The target was a BrnT family toxin from the Microgenomates group.

Target sequence: MTRIEINNLVWNDWNVEHVKKHGLTKRIIENAILNIKAFRYGYRARIVLICEFKGNFISIVVDRKTEGKYYIVTARSADRKERKLTI

Starting antibody Fv, numbered sequentially along each chain: VH: QVQLQQPGAELVMPGASVKLSCKASGYTFTDYNMHWVKQRPGEGLEWIGEILPKSDIINDNQKFKGKATLTVDKSSSTAYMQLSSLTSEDSAVYYCARGNSFTPDGDRIDYWGQGTSVTVSS VL: DIQMTQSPSSLSASLGGKVTITCKASQDIRNYLAWYQHKPGKGPRLLIHYASRLQPGIPSRFSGSGSGRDYSFSISNLEPVDIATYYCLQLFDTFTFGAGTKLELK

A model of the two together, with the target as the first chain:
């Protein structure tokens, strides 16, 4: 997994408000997802993306949907364990 | 009512630093981004950068790397921009402005301070 | 970096007339574009966000349109209070203002 198209991200009021609680915006997440440094598969359709934005590592959890769409489940600053995956 | 309060003017010496303040009121400070914008006399607007107070993420214009340092003090709802190693090129009006990103349809910079006029004496 | 090419650099128009200003981005900015009015001695005033959405409190004689790389801004029924410099701003990545358009009334 090396690229996700921004046009395929699914946003609604719920996930915009959810990521805001972690100090992140839709715009920052969309720009971060263009620069994936590491990823891992989660349970079922989930992917955890470790992205880099302006020296900040951001952990983005997406849920794979039909038709090549990705729902933004959550995003937060990457923790130490997650950052180690990018090395 | 949203207000961004900036000092009107600063007179500074070449080679010195200045720390510009932007006091926010009328909204929850940590829920919005803070932007800084430069305008030299007779020139257009130039974006310097933004800071997200809750995450401390900084997104800046690479042109200002090493020149401008963005910080916030959440307890006083105040954003700061420090300009270092001042030259005549830094003489300008500097605006702070609030970034609003509450909808899936995108961001906007919706409220602006009146600007601080920085004059670097020669 | 995303460049914004704003045209024209200046305009002269009559009261009650209509003007149109354009901005072209160096890449697709997905309607992340705003239009600002700026008068000397004041902070810029947001008029249009997300390419075409009128900010609350702004008169409907201001309008915006466009998509992708190409965006337009219009003022109809021009009034003396519309004398200002107008800027586009891309908000897609590392924000870039257009060079501005100075509007004067004849």
């Amino acid at each position: 997994m090396t690229r996700i198209e921004i046009n395929n991200l699914v946003w609604n009021d719920w996930n915009v408000e959810h990521v805001k609680k972690h100090g992140l915006t839709k715009r920052i997440i969309e720009n971060a997802i263009l620069n994936i440094k590491a990823f891992r598969y989660g349970y079922r359709a989930r992917i955890v993306l470790i992205c880099e934005f302006k020296g900040n590592f951001i952990s983005i959890v997406v849920d794979r949907k039909t038709e090549g769409k990705y729902y933004i489940v959550t995003a937060r600053s990457a923790d130490r364990k997650e950052r180690k995956l990018t090395i | 009512q949203v207000q961004l309060q900036q000092p009107g003017a600063e007179l500074v010496m070449p080679g010195a630093s200045v720390k510009l303040s932007c006091k926010a009121s009328g909204y929850t400070f940590t829920d919005y981004n803070m932007h800084w914008v430069k305008q030299r006399p007779g020139e257009g607007l130039e974006w310097i950068g933004e800071i997200l107070p809750k995450s401390d993420i900084i997104n800046d214009n690479q042109k200002f790397k090493g020149k401008a340092t963005l910080t916030v003090d959440k307890s006083s709802s105040t954003a700061y921009m420090q300009l270092s190693s001042l030259t005549s090129e830094d003489s300008a009006v500097y605006y702070c402005a609030r970034g609003n990103s509450f909808t899936p349809d995108g961001d906007r910079i919706d409220y602006w301070g009146q600007g601080t006029s920085v004059t670097v004496s020669s | 970096d995303i460049q914004m090419t704003q045209s024209p650099s200046s305009l002269s128009a009559s009261l009650g007339g209509k003007v149109t200003i354009t901005c072209k981005a160096s890449q697709d900015i997905r309607n992340y574009l705003a239009w600002y009015q700026h008068k000397p001695g004041k902070g810029p005033r947001l008029l249009i966000h997300y390419a075409s959405r009128l900010q609350p409190g702004i008169p409907s004689r201001f309008s915006g349109s466009g998509s992708g790389r190409d965006y337009s801004f219009s003022i109809s029924n021009l009034e003396p209070v519309d004398i200002a410099t107008y800027y586009c701003l891309q908000l897609f990545d590392t924000f870039t203002f257009g060079a501005g358009t100075k509007l004067e009334l004849k």

All structures and binding effects described here were computed and should not be taken as measurements.

## Candidate 1: VH D107E

VH Asp107, in CDR-H3, lay against target Arg27 and formed a salt bridge with it. Predicted binding by the D107E variant trailed far behind that of the starting design, which remained the running best. The complex could not be modelled reliably. Glutamate kept the charge, so its extra length may have been hard to accommodate.

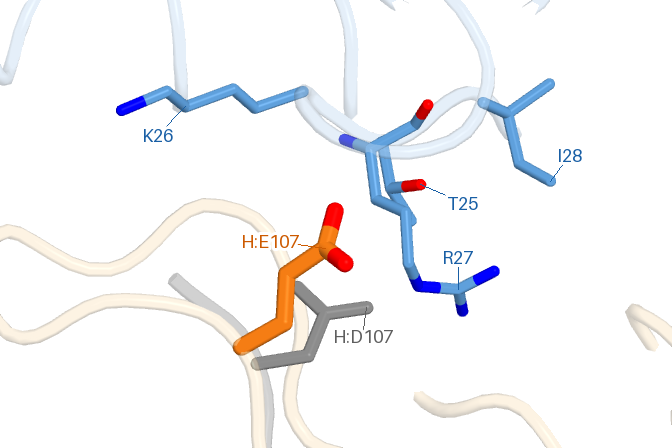
VH D107E, laid onto the earlier pose near target Thr25, Lys26, Arg27 and Ile28, with the old side chain gray, the new one orange and target residues blue. Here and below, any dashes link polar atoms that lie close in one sampled model; some don't hold up in repeat predictions, and the text doesn't count them.

## Candidate 2: VH D31R

VH Asp31, in CDR-H1, only grazed target Lys20. Under D31R, predicted binding was essentially unaffected, and the substitution was dropped. The pose shifted, with the arginine meeting target Met1 and forming a backbone-to-backbone hydrogen bond with target Thr2, while VH Ser55 stopped resting against target Gly23. The gains and the loss may have cancelled out.

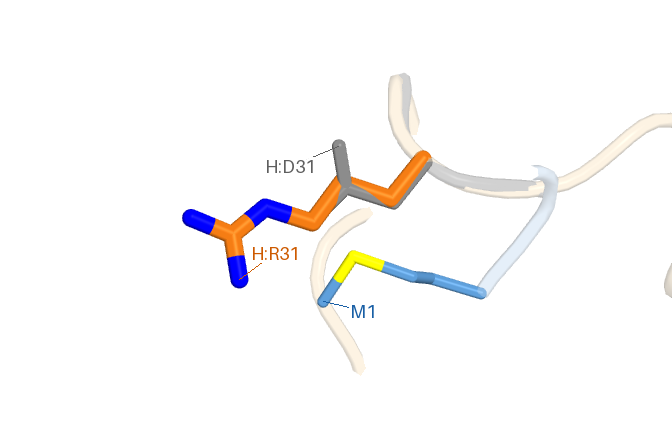
VH D31R near target Met1, with the old binder laid onto the new pose.

## Candidate 3: VH K54A

VH Lys54, in CDR-H2, rested against target Gly23. K54A made modelled binding no different to speak of, so the lysine stayed. Alanine hardly reached Gly23, while VH Phe102 picked up contact with target Thr25. The long lysine side chain probably contributed little that could not be made up elsewhere.

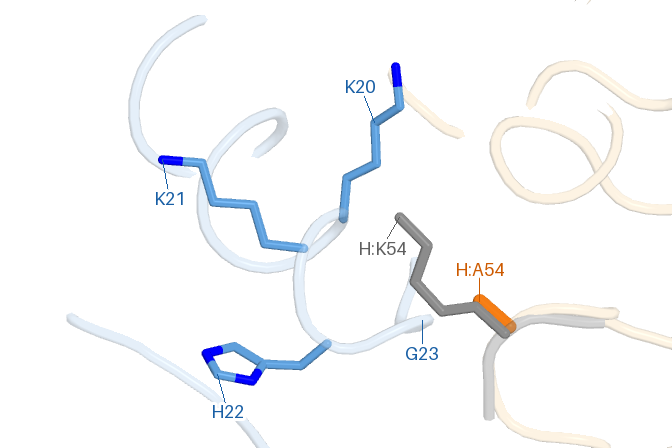
VH K54A beside target Lys20, Lys21, His22 and Gly23.

## Candidate 4: VL L91F

VL Leu91, in CDR-L3, had only a glancing contact with target Arg27. As I read the prediction, L91F was a large loss for binding, and it was discarded. No dependable pose emerged, leaving no contacts to interpret. A rigid aromatic ring may have crowded the neighbouring binder residues that met Arg27.

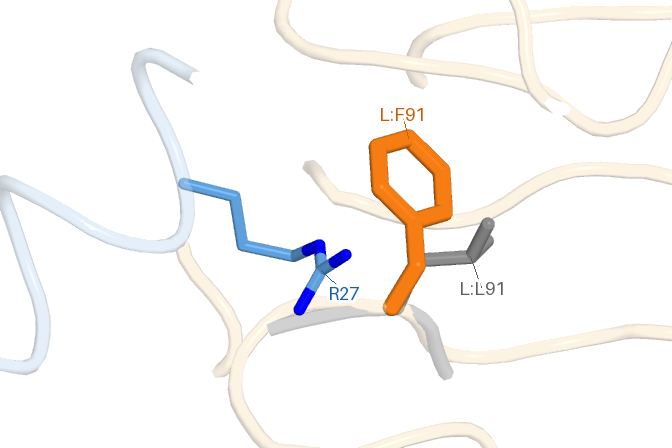
VL L91F near target Arg27.

## Candidate 5: VH G99Y

VH Gly99, in CDR-H3, had no consistent contact with the target. The G99Y change seemed to help predicted binding, and this candidate became the running best.

The tyrosine lay against target Arg27 and hydrogen-bonded to it, although VH Asp107 lost its salt bridge to that residue. Elsewhere, VH Ser101 gained a hydrogen bond to target Lys20, and target Lys54 gained contact with VH Asn59 and a salt bridge with VL Asp93. Tyrosine probably suited the site because it offered arginine both a flat surface and a hydroxyl where there had been no side chain.

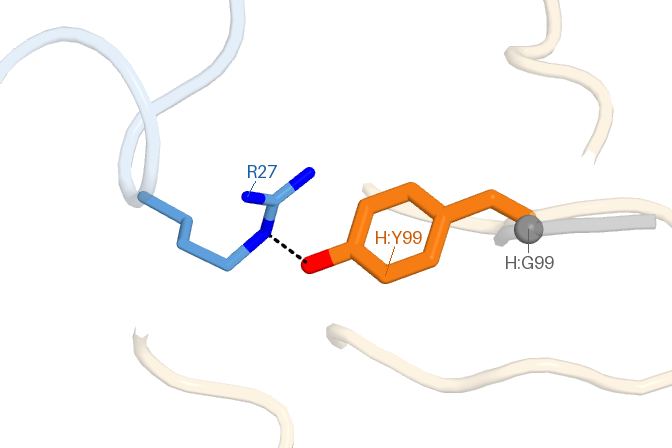
VH G99Y beside target Arg27.

## Candidate 6: VL D93T

VL Asp93, in CDR-L3, touched target Asn31 and formed a salt bridge with target Lys54. Predicted binding by the D93T variant surpassed that of the running best, and the substitution was carried forward.

Threonine gave up the salt bridge but stayed against Asn31, and its backbone hydrogen-bonded to target Arg27 and Asn31. The VH Asp60 backbone also bonded to target Lys54. VH Asn59 lost contact with that lysine, and hydrogen bonds from VL Tyr32 to target Glu30 and from the VL Phe92 backbone to Asn31 disappeared. A neutral residue may have let the loop settle more favorably against the target helix.

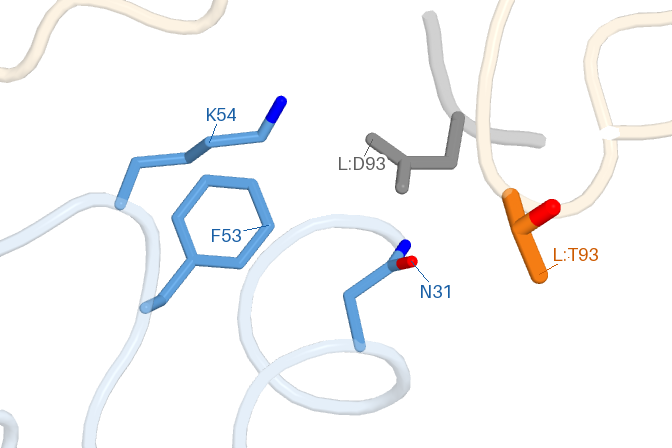
VL D93T among target Asn31, Phe53 and Lys54.

## Candidate 7: VL L91G

VL Leu91 still only brushed target Arg27. Under L91G, modelled binding was better, and the glycine joined VH Tyr99 and VL Thr93 in the running best.

Glycine itself hardly touched the target. Instead, VL Tyr32 came to rest against Arg27 and recovered its hydrogen bond to target Glu30, and VH Asn59 regained contact with target Lys54. The backbone hydrogen bonds from VH Asp60 to target Lys54 and from VL Thr93 to target Asn31 were lost. Given the result with phenylalanine, less bulk here probably gave neighbouring residues room to fit.

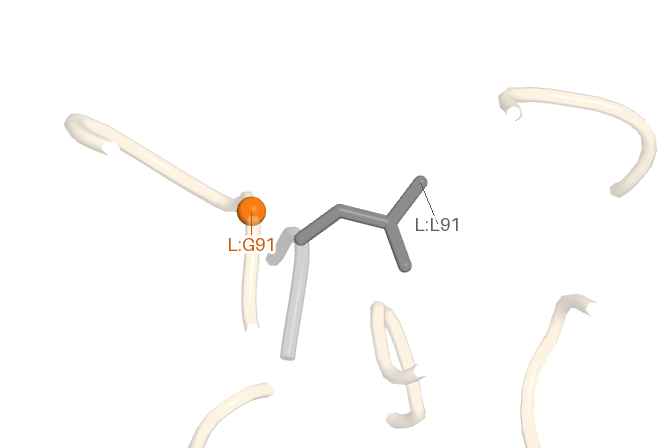
VL L91G, with no target residue close enough to be drawn.

## Candidate 8: VH N33E

VH Asn33, in CDR-H1, lightly touched target Thr25 and Arg27. N33E made predicted binding weaker and was not kept.

Glutamate formed a salt bridge with Arg27 and contacted and hydrogen-bonded to Thr25. VH Leu52 also met target Leu24, and VH Asp107 paired with target Lys26. However, VH Tyr99 lost its hydrogen bond to Arg27, and both VH Ser101 and the VH Asp31 backbone lost theirs to target Lys20. The added acid appeared to disrupt a better arrangement, perhaps by competing for an arginine that already had partners.

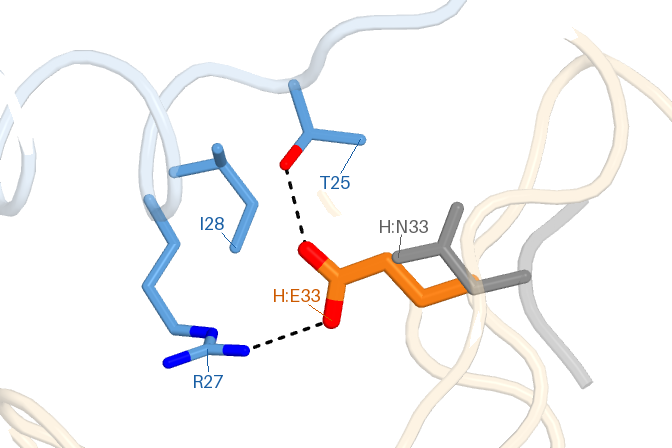
VH N33E beside target Thr25, Arg27 and Ile28.

## Candidate 9: VH S101T

VH Ser101, in CDR-H3, hydrogen-bonded to target Lys20 and sat against target Thr25. On my reading of the prediction, S101T was a loss for binding, so serine stayed. Threonine preserved both interactions, and VH Pro104 gained contact with target Lys26. The contacts did not explain the decline, though the added methyl group may have strained the loop.

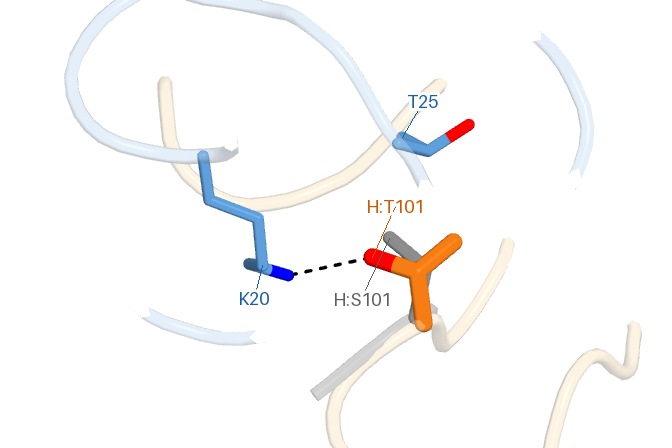
VH S101T near target Lys20 and Thr25.

## Candidate 10: VH I57Y

VH Ile57, in CDR-H2, nestled against target Phe53 and Asn56. The I57Y change seemed to hurt predicted binding badly and was rejected. Tyrosine touched the same residues, but nearby VH Ser55 lost both its close contact with target Gly23 and its hydrogen bond to that residue's backbone. The larger ring probably pushed this part of CDR-H2 out of position.

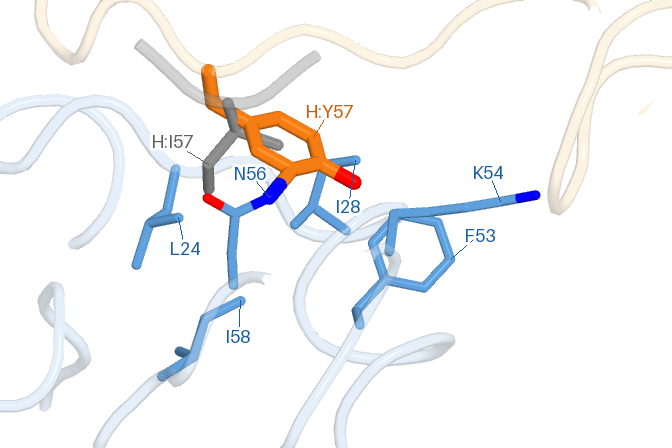
VH I57Y among target Leu24, Ile28, Phe53, Lys54, Asn56 and Ile58.

## Candidate 11: VH N59H

VH Asn59, in CDR-H2, lay against target Phe53 and Lys54 and hydrogen-bonded to the lysine. Modelled binding by the N59H variant trailed that of the running best, so asparagine was retained. Histidine kept contact with both residues but lacked the hydrogen bond. The compact amide was probably better placed than the ring to make it.

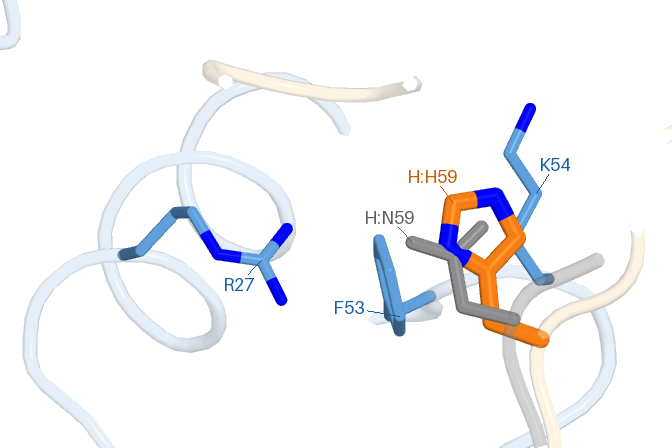
VH N59H near target Arg27, Phe53 and Lys54.

## Candidate 12: VL T93Y

VL Thr93 touched and hydrogen-bonded to target Asn31. Under T93Y, predicted binding was about the same, and threonine stayed. Tyrosine spread across target Asn31, Phe53 and Lys54 but lost the hydrogen bond to Asn31. Its backbone bonded to target Arg27, and the VH Asp60 backbone bonded to target Lys54. These changes may have balanced out, suggesting room for neutral residues of quite different sizes.

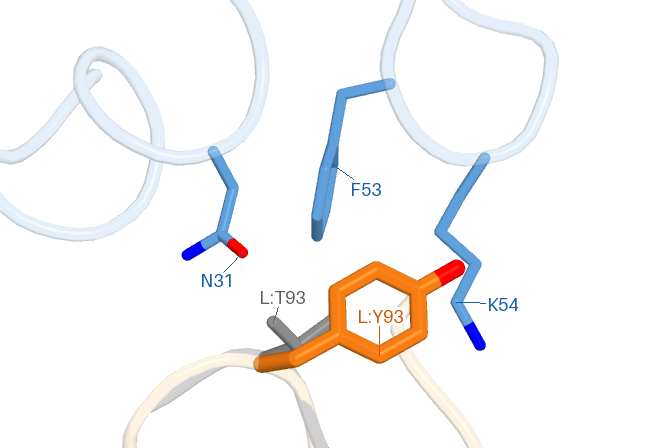
VL T93Y among target Asn31, Phe53 and Lys54.

## Candidate 13: VH I57H

VH Ile57 still rested against target Phe53 and Asn56. I57H made computed binding much weaker and was discarded.

Histidine touched and hydrogen-bonded to Asn56 but lost Phe53. VH Ser55 again came away from target Gly23, and VH Tyr99 no longer lay against target Arg27. New contact between VH Leu52 and target Ile28, and hydrogen bonds from VH Lys54 to the backbone of target Lys20 and Lys21, did not compensate. Since both rings displaced Ser55, isoleucine's aliphatic shape probably mattered for seating the loop.

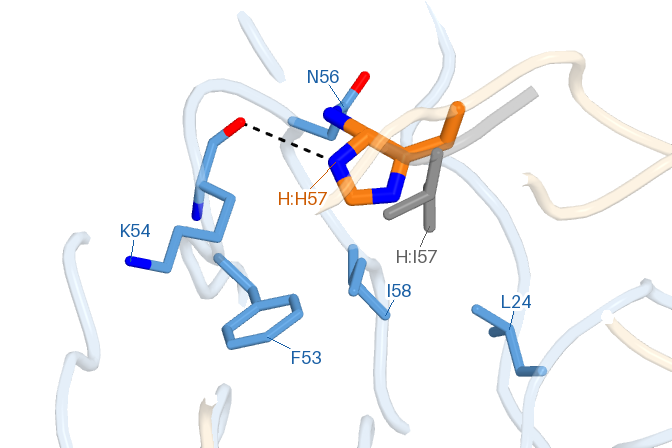
VH I57H among target Leu24, Phe53, Lys54, Asn56 and Ile58.

## Candidate 14: VH F102S

VH Phe102, in CDR-H3, leaned against target Lys20. As I saw it, F102S was close to a non-event for predicted binding, and phenylalanine stayed. Serine hydrogen-bonded to Lys20, while VH Ser101 and the VH Asp31 backbone stopped doing so. VH Lys54 gained contact with target His22 and a hydrogen bond to the backbone of target Lys21. Lysine, with its hydrocarbon stem and charged tip, could apparently accept either kind of partner here.

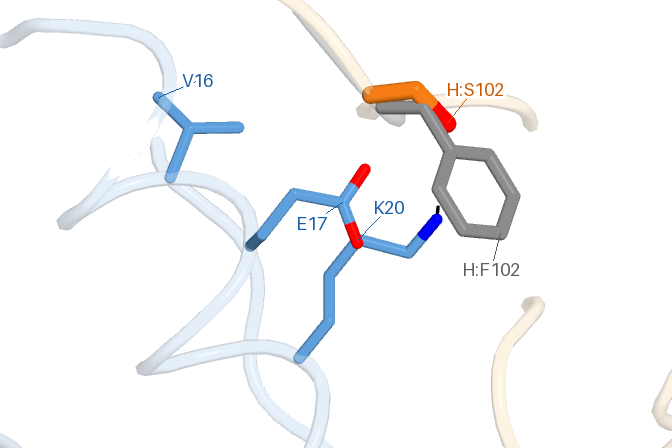
VH F102S near target Val16, Glu17 and Lys20.

## Candidate 15: VH Y99S

VH Tyr99 lay against target Arg27 and hydrogen-bonded to it. The Y99S change seemed to hurt predicted binding severely and was not adopted. The variant could not be placed reliably on the target. Serine probably lacked the reach and surface to replace tyrosine. Glycine had been tolerated in the starting design, however, so small size alone did not explain the result, and the intervening VL substitutions may have mattered.

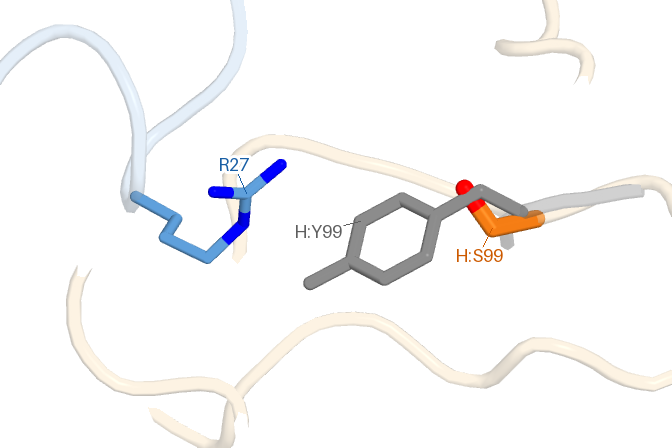
VH Y99S, laid onto the earlier pose beside target Arg27.

## Candidate 16: VH S101D

VH Ser101 still hydrogen-bonded to target Lys20 and touched target Thr25. Predicted binding by the S101D variant fell short of that of the running best, so serine was kept. Aspartate formed a salt bridge with Lys20 and remained against Thr25, and these contacts did not account for the loss. As threonine had also fared worse, the site may have favored serine's small size.

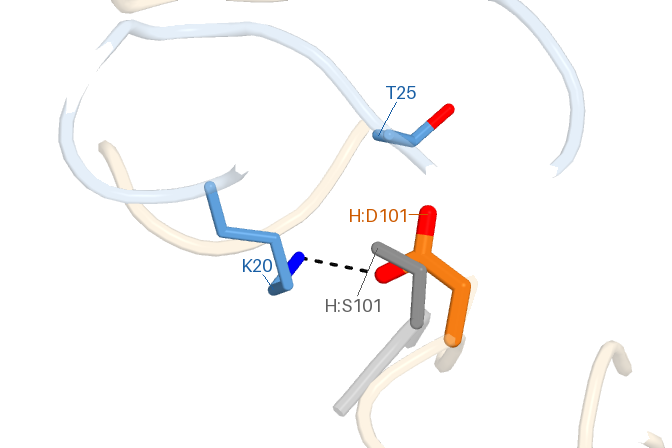
VH S101D near target Lys20 and Thr25.

## The final design and the target's preferences

The overall best was candidate 7, which combined VH G99Y, VL D93T and VL L91G. Its interface was modelled with confidence, and its predicted binding was far better than that of the starting design.

Final sequence: VH: QVQLQQPGAELVMPGASVKLSCKASGYTFTDYNMHWVKQRPGEGLEWIGEILPKSDIINDNQKFKGKATLTVDKSSSTAYMQLSSLTSEDSAVYYCARYNSFTPDGDRIDYWGQGTSVTVSS VL: DIQMTQSPSSLSASLGGKVTITCKASQDIRNYLAWYQHKPGKGPRLLIHYASRLQPGIPSRFSGSGSGRDYSFSISNLEPVDIATYYCLQGFTTFTFGAGTKLELK

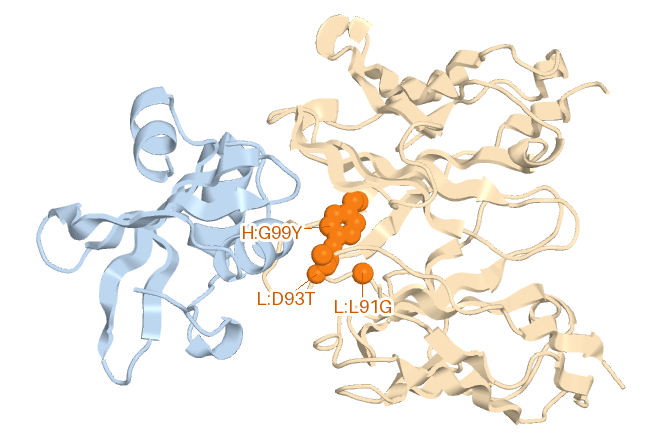
The whole final complex, with the target pale blue, the binder pale orange and side chains that differ from the start shown as orange spheres.

Target Arg27 was the centre of the modelled interface, paired with VH Glu50 and flanked by VH Tyr99, VL Tyr32 and VL Phe95. The predictions favored tyrosine at VH 99 and glycine at VL 91, the latter probably making room for its neighbours. Alongside, VL Phe92 covered target Ile6, Glu30 and Asn31, and neutral threonine or tyrosine suited VL 93. VH Pro104 lay against target Trp11, Asn12, Asp13 and Val16, though neither it nor VL Phe92 was varied.

Around target Phe53, Lys54 and Asn56, the predictions favored aliphatic isoleucine at VH 57 and a hydrogen-bonding amide at VH 59, with VH Ser55 left seated against target Gly23. Near target Lys20 and Thr25, they favored a small serine at VH 101. VH 31, 54 and 102 each tolerated the substitution tried.

The predictions disfavored rings at VH 57, VH 59 and VL 91, serine at VH 99, threonine at VH 101 and a longer acid at VH 107. They also disfavored added acids at VH 33 and 101, even though both formed salt bridges. On this basic surface, the models appeared to reward close fit and preserved hydrogen bonds more than extra negative charge.